Biochemist: What surface of the target does this nanobody cover? The target is a DUF6578 domain-containing protein from Nocardioides.

Target sequence: MDALVWVDAYEVQCCGEPFTVGLNVTWPMSGQLNIAAFMELTGADTAASVSMAVDRHARRAEDTVDHTGTVTRIERYRCRHAQGHVVPGTVEVRPIFEADGWEPEEDGVDFVGYLVTLTDIQRAVEG

Starting nanobody: QVQLQESGGGSVQAGGSLRLSCVASGSTFIFNIMDWYRQAPGKQRELVAGITEDGSTRYGDFVKGRFTISRDNAKNTVYLQMDSLKPEDTAVYYCAALLYRRGAPSIRYWGHGTQVTVSS

This is the structural model for those sequences.
């Protein structure tokens, strides 16, 4: 089973570890997504395909479930923002092999996060 | 539009103290997380301290009780009190402000940085 998972820049920069295509990962994830917010960044078709997001900041433990899976694709997202919204036409998407959460600074262009494809995804036992 | 301005950096002798401030302007909303990061030459930027809008704090392991983060939501300002400074604390210190939206891509703003230099 494959899943398209959002890994926010904040989740990596504050609290995450680098990862690469081919790595087996175990990540805490939430399926409660604000699809409208993703539509601004990814467009409607991709937003509809995002199934979960990494969330190391849930207030209640039951709001996330650990999943394991193998990373098969990483897409890095950058864009400009104005007034809390993505500026249309500024989204840059680049497939990459390694993700460490730190990108070279470019004037006015914000690193937002990664869309990651996981294969063989499995839910951990809920406690 | 949103701009973060750090101040309070400078040079001190080991064992000294500095207080950093960072003011966020150009926004009508309160950021739910404000952080301090630092970066020494040739090293990756690393978290120093973070504080939520309701006052919960976290610190990088190297801090070991020497630094204290606080914030004043009415002034859109975050502070970092740095005591017992060591030469290895020498770095550029960056303020970051985050609009964290659970289940959505977050928006993060960075300041320009302020230099802290600690002499042995």
């Amino acid at each position: 089973m494959d899943a398209l998972v959002w890994v926010d820049a904040y989740e990596v920069q504050c609290c995450g570890e680098p990862f690469t295509v081919g790595l087996n990962v175990t990540w805490p994830m939430s399926g409660q997504l604000n699809i409208a917010a993703f539509m601004e960044l990814t467009g409607a078709d991709t937003a509809a395909s995002v199934s979960m997001a990494v969330d190391r900041h849930a207030r209640r433990a039951e709001d996330t479930v650990d999943h394991t899976g193998t990373v098969t694709r990483i897409e890095r997202y950058r864009c400009r923002h104005a007034q809390g919204h993505v500026v249309p036409g500024t989204v840059e998407v680049r497939p990459i092999f390694e993700a460490d959460g730190w990108e070279p600074e470019e004037d006015g262009v914000d690193f937002v996060g990664y869309l990651v494809t996981l294969t063989d995804i499995q839910r951990a036992v809920e406690g | 539009q949103v701009q973060l301005q750090e101040s309070g950096g400078g040079s001190v002798q080991a064992g000294g103290s500095l207080r950093l401030s960072c003011v966020a302007s150009g926004s009508t909303f309160i950021f739910n997380i404000m952080d301090w990061y630092r970066q020494a030459p040739g090293k990756q930027r690393e978290l120093v301290a973070g504080i939520t809008e309701d006052g919960s704090t976290r610190y990088g392991d190297f801090v070991k009780g020497r630094f204290t983060i606080s914030r004043d939501n009415a002034k859109n300002t975050v502070y970092l009190q740095m005591d017992s400074l060591k030469p290895e604390d020498t770095a550029v210190y960056y303020c970051a402000a985050l609009l964290y939206r659970r289940g959505a891509p977050s928006i993060r703003y960075w300041g320009h940085g302020t230099q802290v230099t600690v002499s042995s």

Structural biologist: It covers a mixture of aromatic, acidic and aliphatic side chains, mostly with CDR3. The binder's Pro105 rests in a hydrophobic patch, its Ile33, Leu98, Tyr100 and Arg108 gather around target Tyr10, and its framework meets target Trp102. Numbering is sequential along each chain, with no antibody scheme. All structures and effects on binding here are computed, not measured.

Biochemist: What happens with P105L and I107S?

Structural biologist: The modelled interface deteriorates, so neither is kept. Leu105 touches the same target residues as proline: Trp6, Ala37, Phe38 and Leu41. Ser107 keeps isoleucine's contact with target His81 but no longer reaches Gly84, and binder Arg58 loses its hydrogen bond to target Tyr10. Either mutation could be responsible.

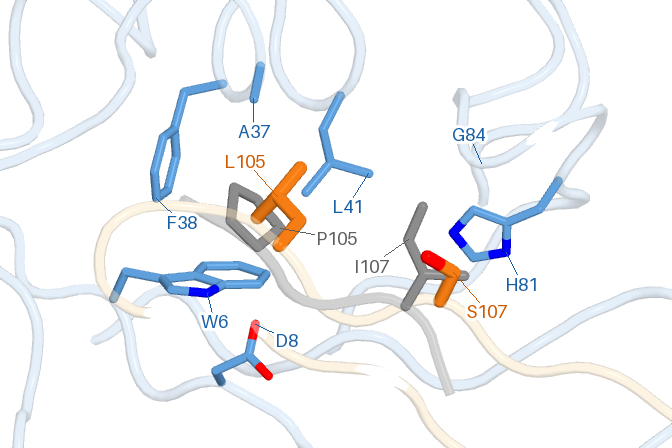
P105L and I107S, with old side chains gray, new ones orange, and target residues including Trp6, Phe38 and His81 blue. Here and below, any dashes link polar atoms that lie close in one sampled model; the text counts only contacts that most of the models share.

Biochemist: How about S106E?

Structural biologist: It is predicted to weaken binding greatly and is dropped. Ser106 hydrogen-bonds to target Asp8 through both backbone and side chain, whereas the mutant cannot be placed reliably. A longer, negative side chain probably suffers crowding and repulsion beside that aspartate.

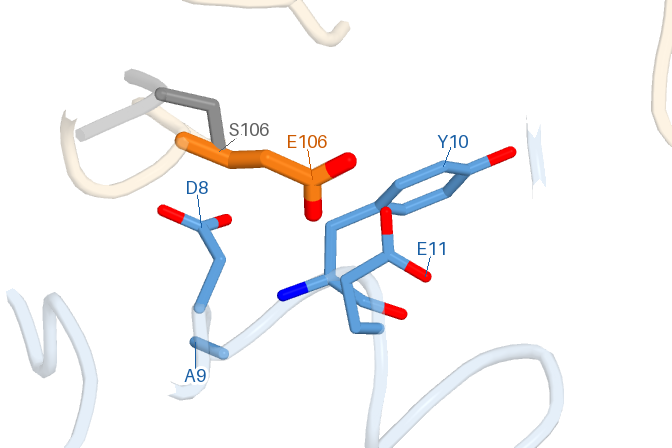
S106E laid onto the parent's pose, beside target Asp8, Tyr10 and Glu11.

Biochemist: And R108K?

Structural biologist: Predicted affinity increases, and Lys108 enters the parent sequence, the best design so far, on which each step builds. Like arginine, it lies against target Tyr10 and hydrogen-bonds to Gln13. Binder Gln44 gains a hydrogen bond to target Asp100, but the local contacts do not explain the improvement.

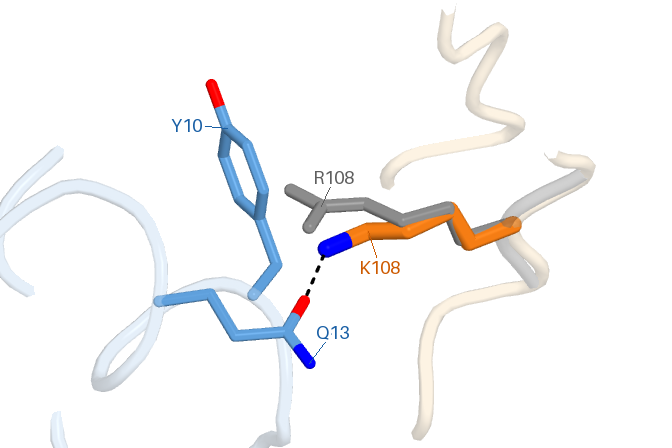
R108K beside target Tyr10 and Gln13.

Biochemist: What do D54E, R102A and I107N do together?

Structural biologist: They are expected to hurt, so the parent sequence stands. Ala102 gives up arginine's salt bridge to target Asp55 and its contact with Ala58. Asn107 touches target Gly84 but loses His81, while binder position 54 stays peripheral. The pose also shifts, loosening the framework's contact with target Trp102. The lost charge pair is a plausible cause, though not an isolated one.

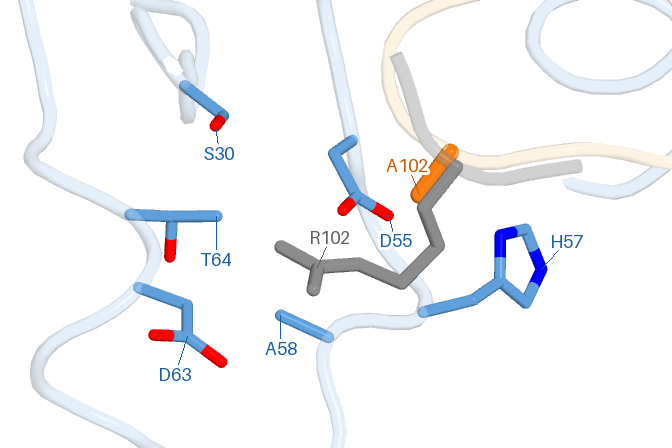
R102A near target Asp55, His57 and Ala58.

Biochemist: What about D54E, A104E and I107T?

Structural biologist: The modelled interface improves, and all three are carried forward. Where Ala104 only grazed the surface, Glu104 hydrogen-bonds to target Asn34 and lies along Asn34 and Ala37. Thr107 preserves contact with target His81 and Gly84, and Glu54 just brushes target Tyr10. The pose shifts, bringing the binder's N-terminus to target Gln83. Glutamate's reach toward the asparagine amide may help, but the credit cannot be divided.

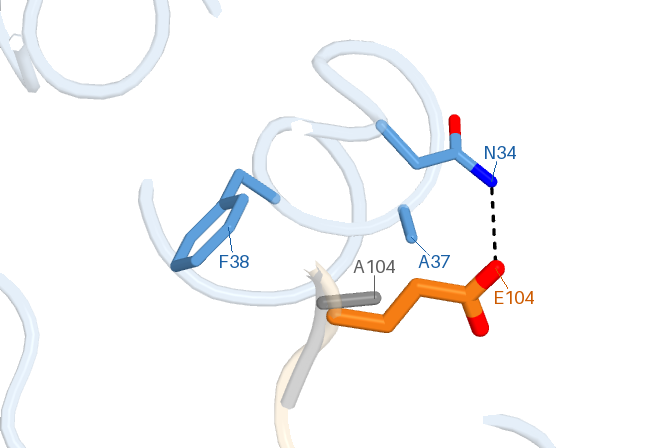
A104E beside target Asn34, Ala37 and Phe38.

Biochemist: How does R58K fare?

Structural biologist: Predicted affinity decreases, so Arg58 stays. Both side chains lean against target Trp102, leaving no obvious explanation in the contacts. Perhaps arginine's flat guanidinium suits the indole ring better than lysine's amine does.

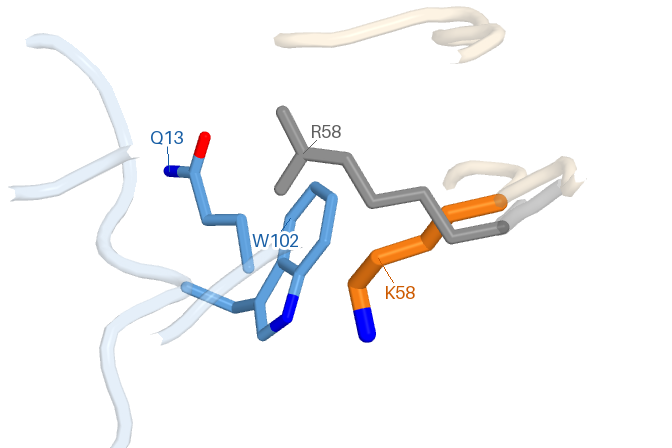
R58K near target Gln13 and Trp102.

Biochemist: Suppose the step combines R58F, K108R and Y109L.

Structural biologist: That is expected to reduce affinity sharply, and none is retained. In the parent's current pose, Lys108 forms a salt bridge with target Glu105 and a backbone hydrogen bond to His81. Arg108 loses both, keeping only contact with target Asp110. Leu109 hardly reaches the target's Gln83 and Gly84 loop, where tyrosine rested, while Phe58 still meets target Trp102. The CDR3 losses seem the likelier cause.

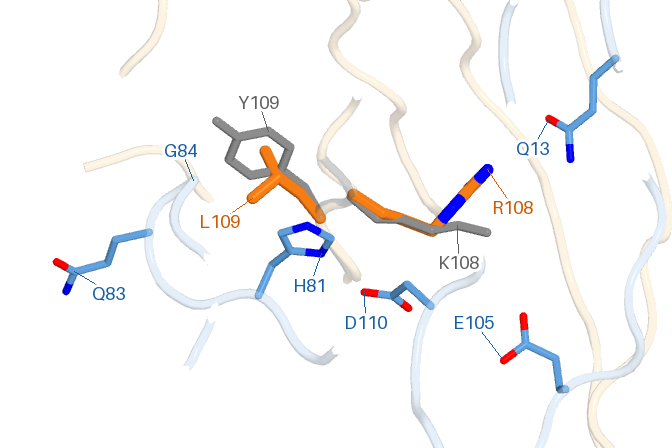
K108R and Y109L with target His81, Gln83, Gly84, Glu105 and Asp110.

Biochemist: What does L98Y do?

Structural biologist: The modelled interface deteriorates markedly, and leucine remains. Tyr98 trades leucine's contact with target Tyr10 for a hydrogen bond to the backbone of target Phe111. Apparently that bond cannot make up for a well-fitted hydrophobic side chain against the ring.

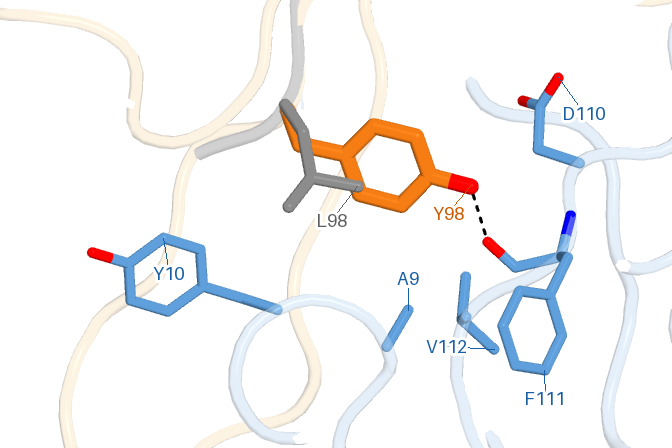
L98Y near target Tyr10 and Phe111.

Biochemist: And T52D, R102D and T107H?

Structural biologist: They are predicted to weaken binding and are set aside. Asp102 puts a negative charge beside target Asp55, probably turning arginine's attraction into repulsion. Asp52 has no stable partner, while His107 keeps target His81, loses Gly84 and hydrogen-bonds to Asp110. The binder also shifts, its N-terminus leaving target Gln83, so several effects are mixed.

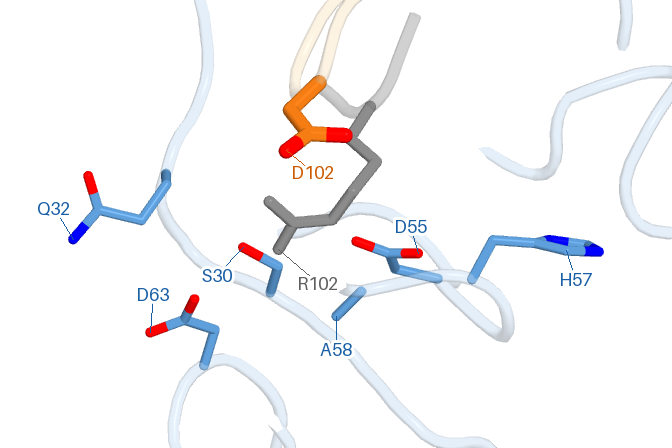
R102D beside target Asp55, His57 and Ala58.

Biochemist: What comes of T57I with Y100H?

Structural biologist: This pair is expected to enhance affinity, and both join the parent sequence. Tyr100 hydrogen-bonded to target Glu11; the smaller His100 bonds to target Asp8 instead, still nestling against Asp8 and Tyr10. Binder Arg58 also gains contact with target Gln13. Binder position 57 makes no lasting contact before or after, which suggests histidine matters more, without proving it.

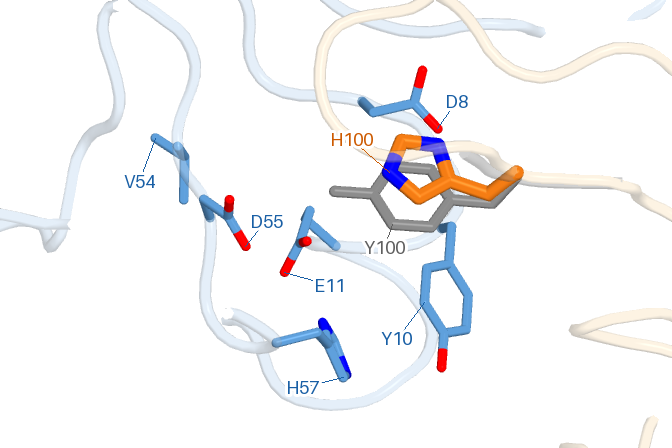
Y100H among target Asp8, Tyr10 and Glu11.

Biochemist: What about T107N alone?

Structural biologist: It is expected to hurt, so threonine stays. Asparagine preserves the contacts with target His81 and Gly84 and even adds a hydrogen bond to the Gly84 backbone, though binder Arg58 loses target Gln13. The local contacts do not explain the decline; the amide may cost more to desolvate than its bond repays.

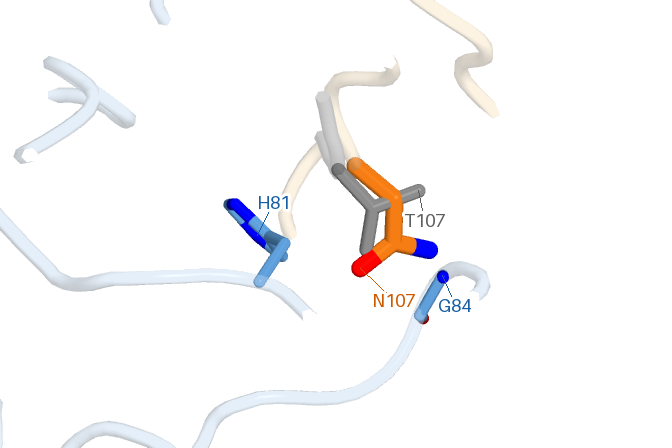
T107N beside target His81 and Gly84.

Biochemist: How do I33V, R58P and T107F turn out?

Structural biologist: Predicted affinity falls, leaving the parent sequence unchanged. Phe107 extends beyond threonine's contacts to target Val86 and Val112, and Val33 still touches target Tyr10. Pro58, however, abandons arginine's contacts with target Gln13 and Trp102, and the pose moves. Added hydrophobic contact in one place need not improve the whole.

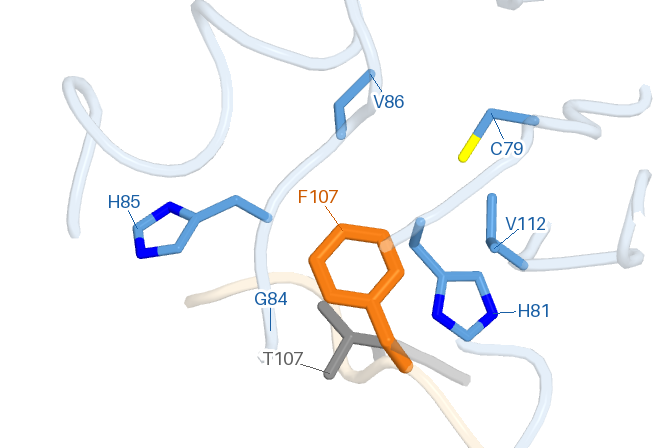
T107F with target His81, Gly84, Val86 and Val112.

Biochemist: And S106N with K108D?

Structural biologist: Predicted affinity drops steeply, and both are discarded. No dependable pose emerges, so I can only reason from the parent. Asparagine may disturb serine's close fit at target Asp8, while aspartate would replace the positive Lys108 with a negative charge near target Glu105 and Asp110.

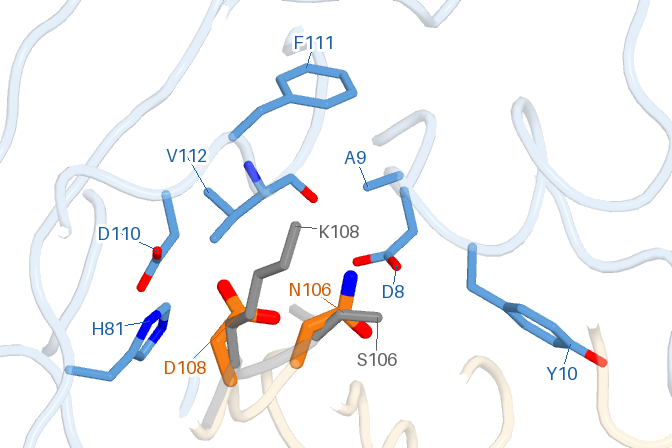
S106N and K108D laid onto the parent's pose, near target Asp8, His81 and Asp110.

Biochemist: What happens with G103W and E104W?

Structural biologist: The modelled interface gets worse, so neither carries forward. Trp103 retains glycine's backbone hydrogen bond with target Asn34, adds a bond to Ser30 and touches Gln32 and Leu33. Trp104 still covers target Asn34 and Ala37 but lacks glutamate's hydrogen bond. That loss, or the strain of fitting bulky rings, may outweigh the gains.

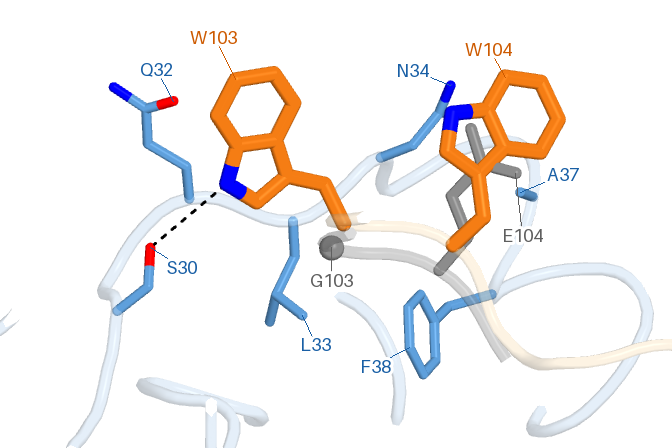
G103W and E104W near target Ser30, Gln32, Leu33, Asn34 and Ala37.

Biochemist: How about T107I and K108R?

Structural biologist: Restoring these starting residues is expected to reduce affinity, and the parent sequence holds. Ile107 meets target His81 and Gly84 just as threonine does. Arg108 gains a hydrogen bond to target Gln13 but loses the Glu105 salt bridge, and binder Tyr109 leaves target Gln83. This agrees with the earlier preference for lysine, although isoleucine may contribute.

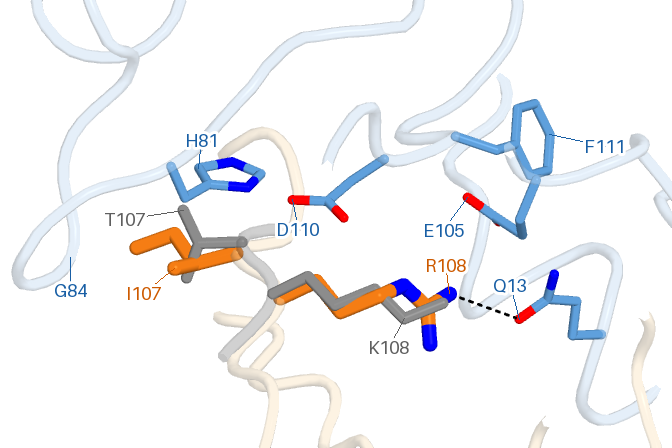
K108R and T107I with target Gln13, His81, Gly84 and Glu105.

Biochemist: What do R102G and G103K give?

Structural biologist: They are predicted to weaken binding and are not adopted. Gly102 loses target Asp55 and Ala58. Lys103 keeps the backbone bond with target Asn34, touches Leu33 and hydrogen-bonds to the Gly31 backbone, but does not replace the salt bridge. The position of the positive charge seems to matter.

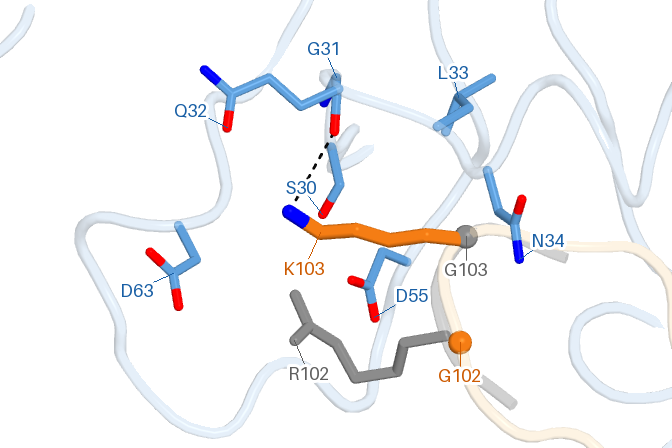
G103K and R102G near target Gly31, Leu33, Asn34 and Asp55.

Biochemist: And a step with H100Y, E104A and K108R?

Structural biologist: It is expected to hurt badly, so all three reversions are rejected. Tyr100 switches its hydrogen bond from target Asp8 back to Glu11, Ala104 loses the bond to target Asn34, and Arg108 lacks the bridge to target Glu105. This supports the parent's residues as a group without ranking them.

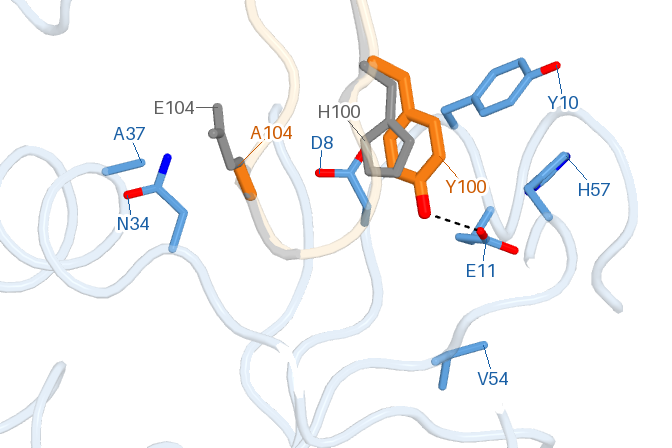
H100Y and E104A with target Asp8, Glu11, Asn34 and Ala37.

Biochemist: What about I33Y, L98I and T107S?

Structural biologist: The modelled interface deteriorates severely, and none is kept. Tyr33 reaches target Trp102 as well as Tyr10, but Ile98 loses target Tyr10 and Ser107 loses target His81. Binder Glu53 also gives up its hydrogen bond to target Tyr10. As with L98Y, disturbed packing around that ring is a reasonable suspect.

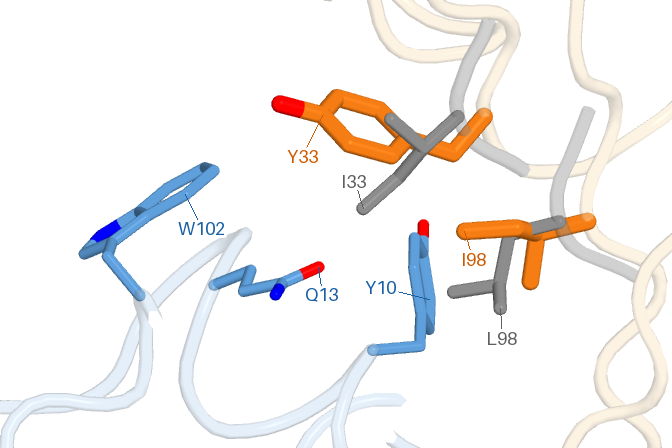
I33Y and L98I near target Tyr10, Gln13 and Trp102.

Biochemist: Which design is best overall?

Structural biologist: The one carrying D54E, T57I, Y100H, A104E, I107T and R108K. Its interface is modelled with confidence, and it is predicted to bind far better than the starting nanobody.

Final sequence: QVQLQESGGGSVQAGGSLRLSCVASGSTFIFNIMDWYRQAPGKQRELVAGITEEGSIRYGDFVKGRFTISRDNAKNTVYLQMDSLKPEDTAVYYCAALLHRRGEPSTKYWGHGTQVTVSS

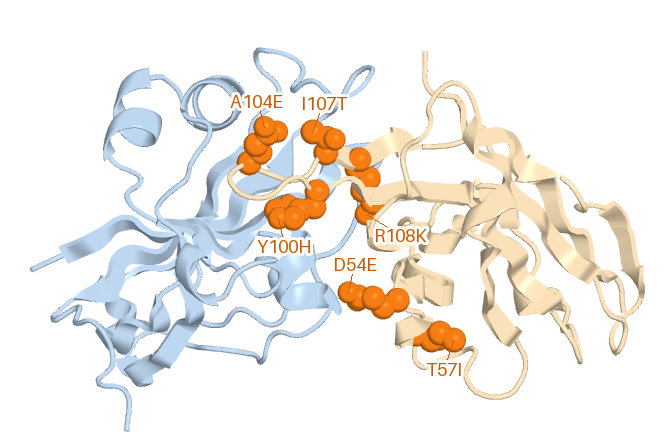
The final complex, with the target pale blue, the binder pale orange and side chains that differ from the start as orange spheres.

Biochemist: So what does this target want from a binder?

Structural biologist: The predictions favor a CDR3 that matches the target's acidic residues precisely: a small Ser106 and a histidine at 100 hydrogen-bonding to target Asp8, Arg102 paired with target Asp55, and lysine rather than arginine at 108 near target Glu105. They also favor compact hydrophobic contacts, with Leu98 and Ile33 against target Tyr10 and Pro105 in the patch around target Trp6 and Phe38.

Around these, the binder's Gly103 backbone and Glu104 engage target Asn34, Thr107 and Tyr109 cover the target loop from His81 to Gly84, and Arg58 lies against target Trp102. Single mutations support the choices at binder positions 58, 98, 106, 107 and 108; the others rest on combined steps.

The predictions argue against acidic residues at binder positions 102, 106 and 108, against reshaping Leu98, and against adding bulk simply to touch more surface. Extra contacts repeatedly accompany lower predicted affinity when existing ones are lost.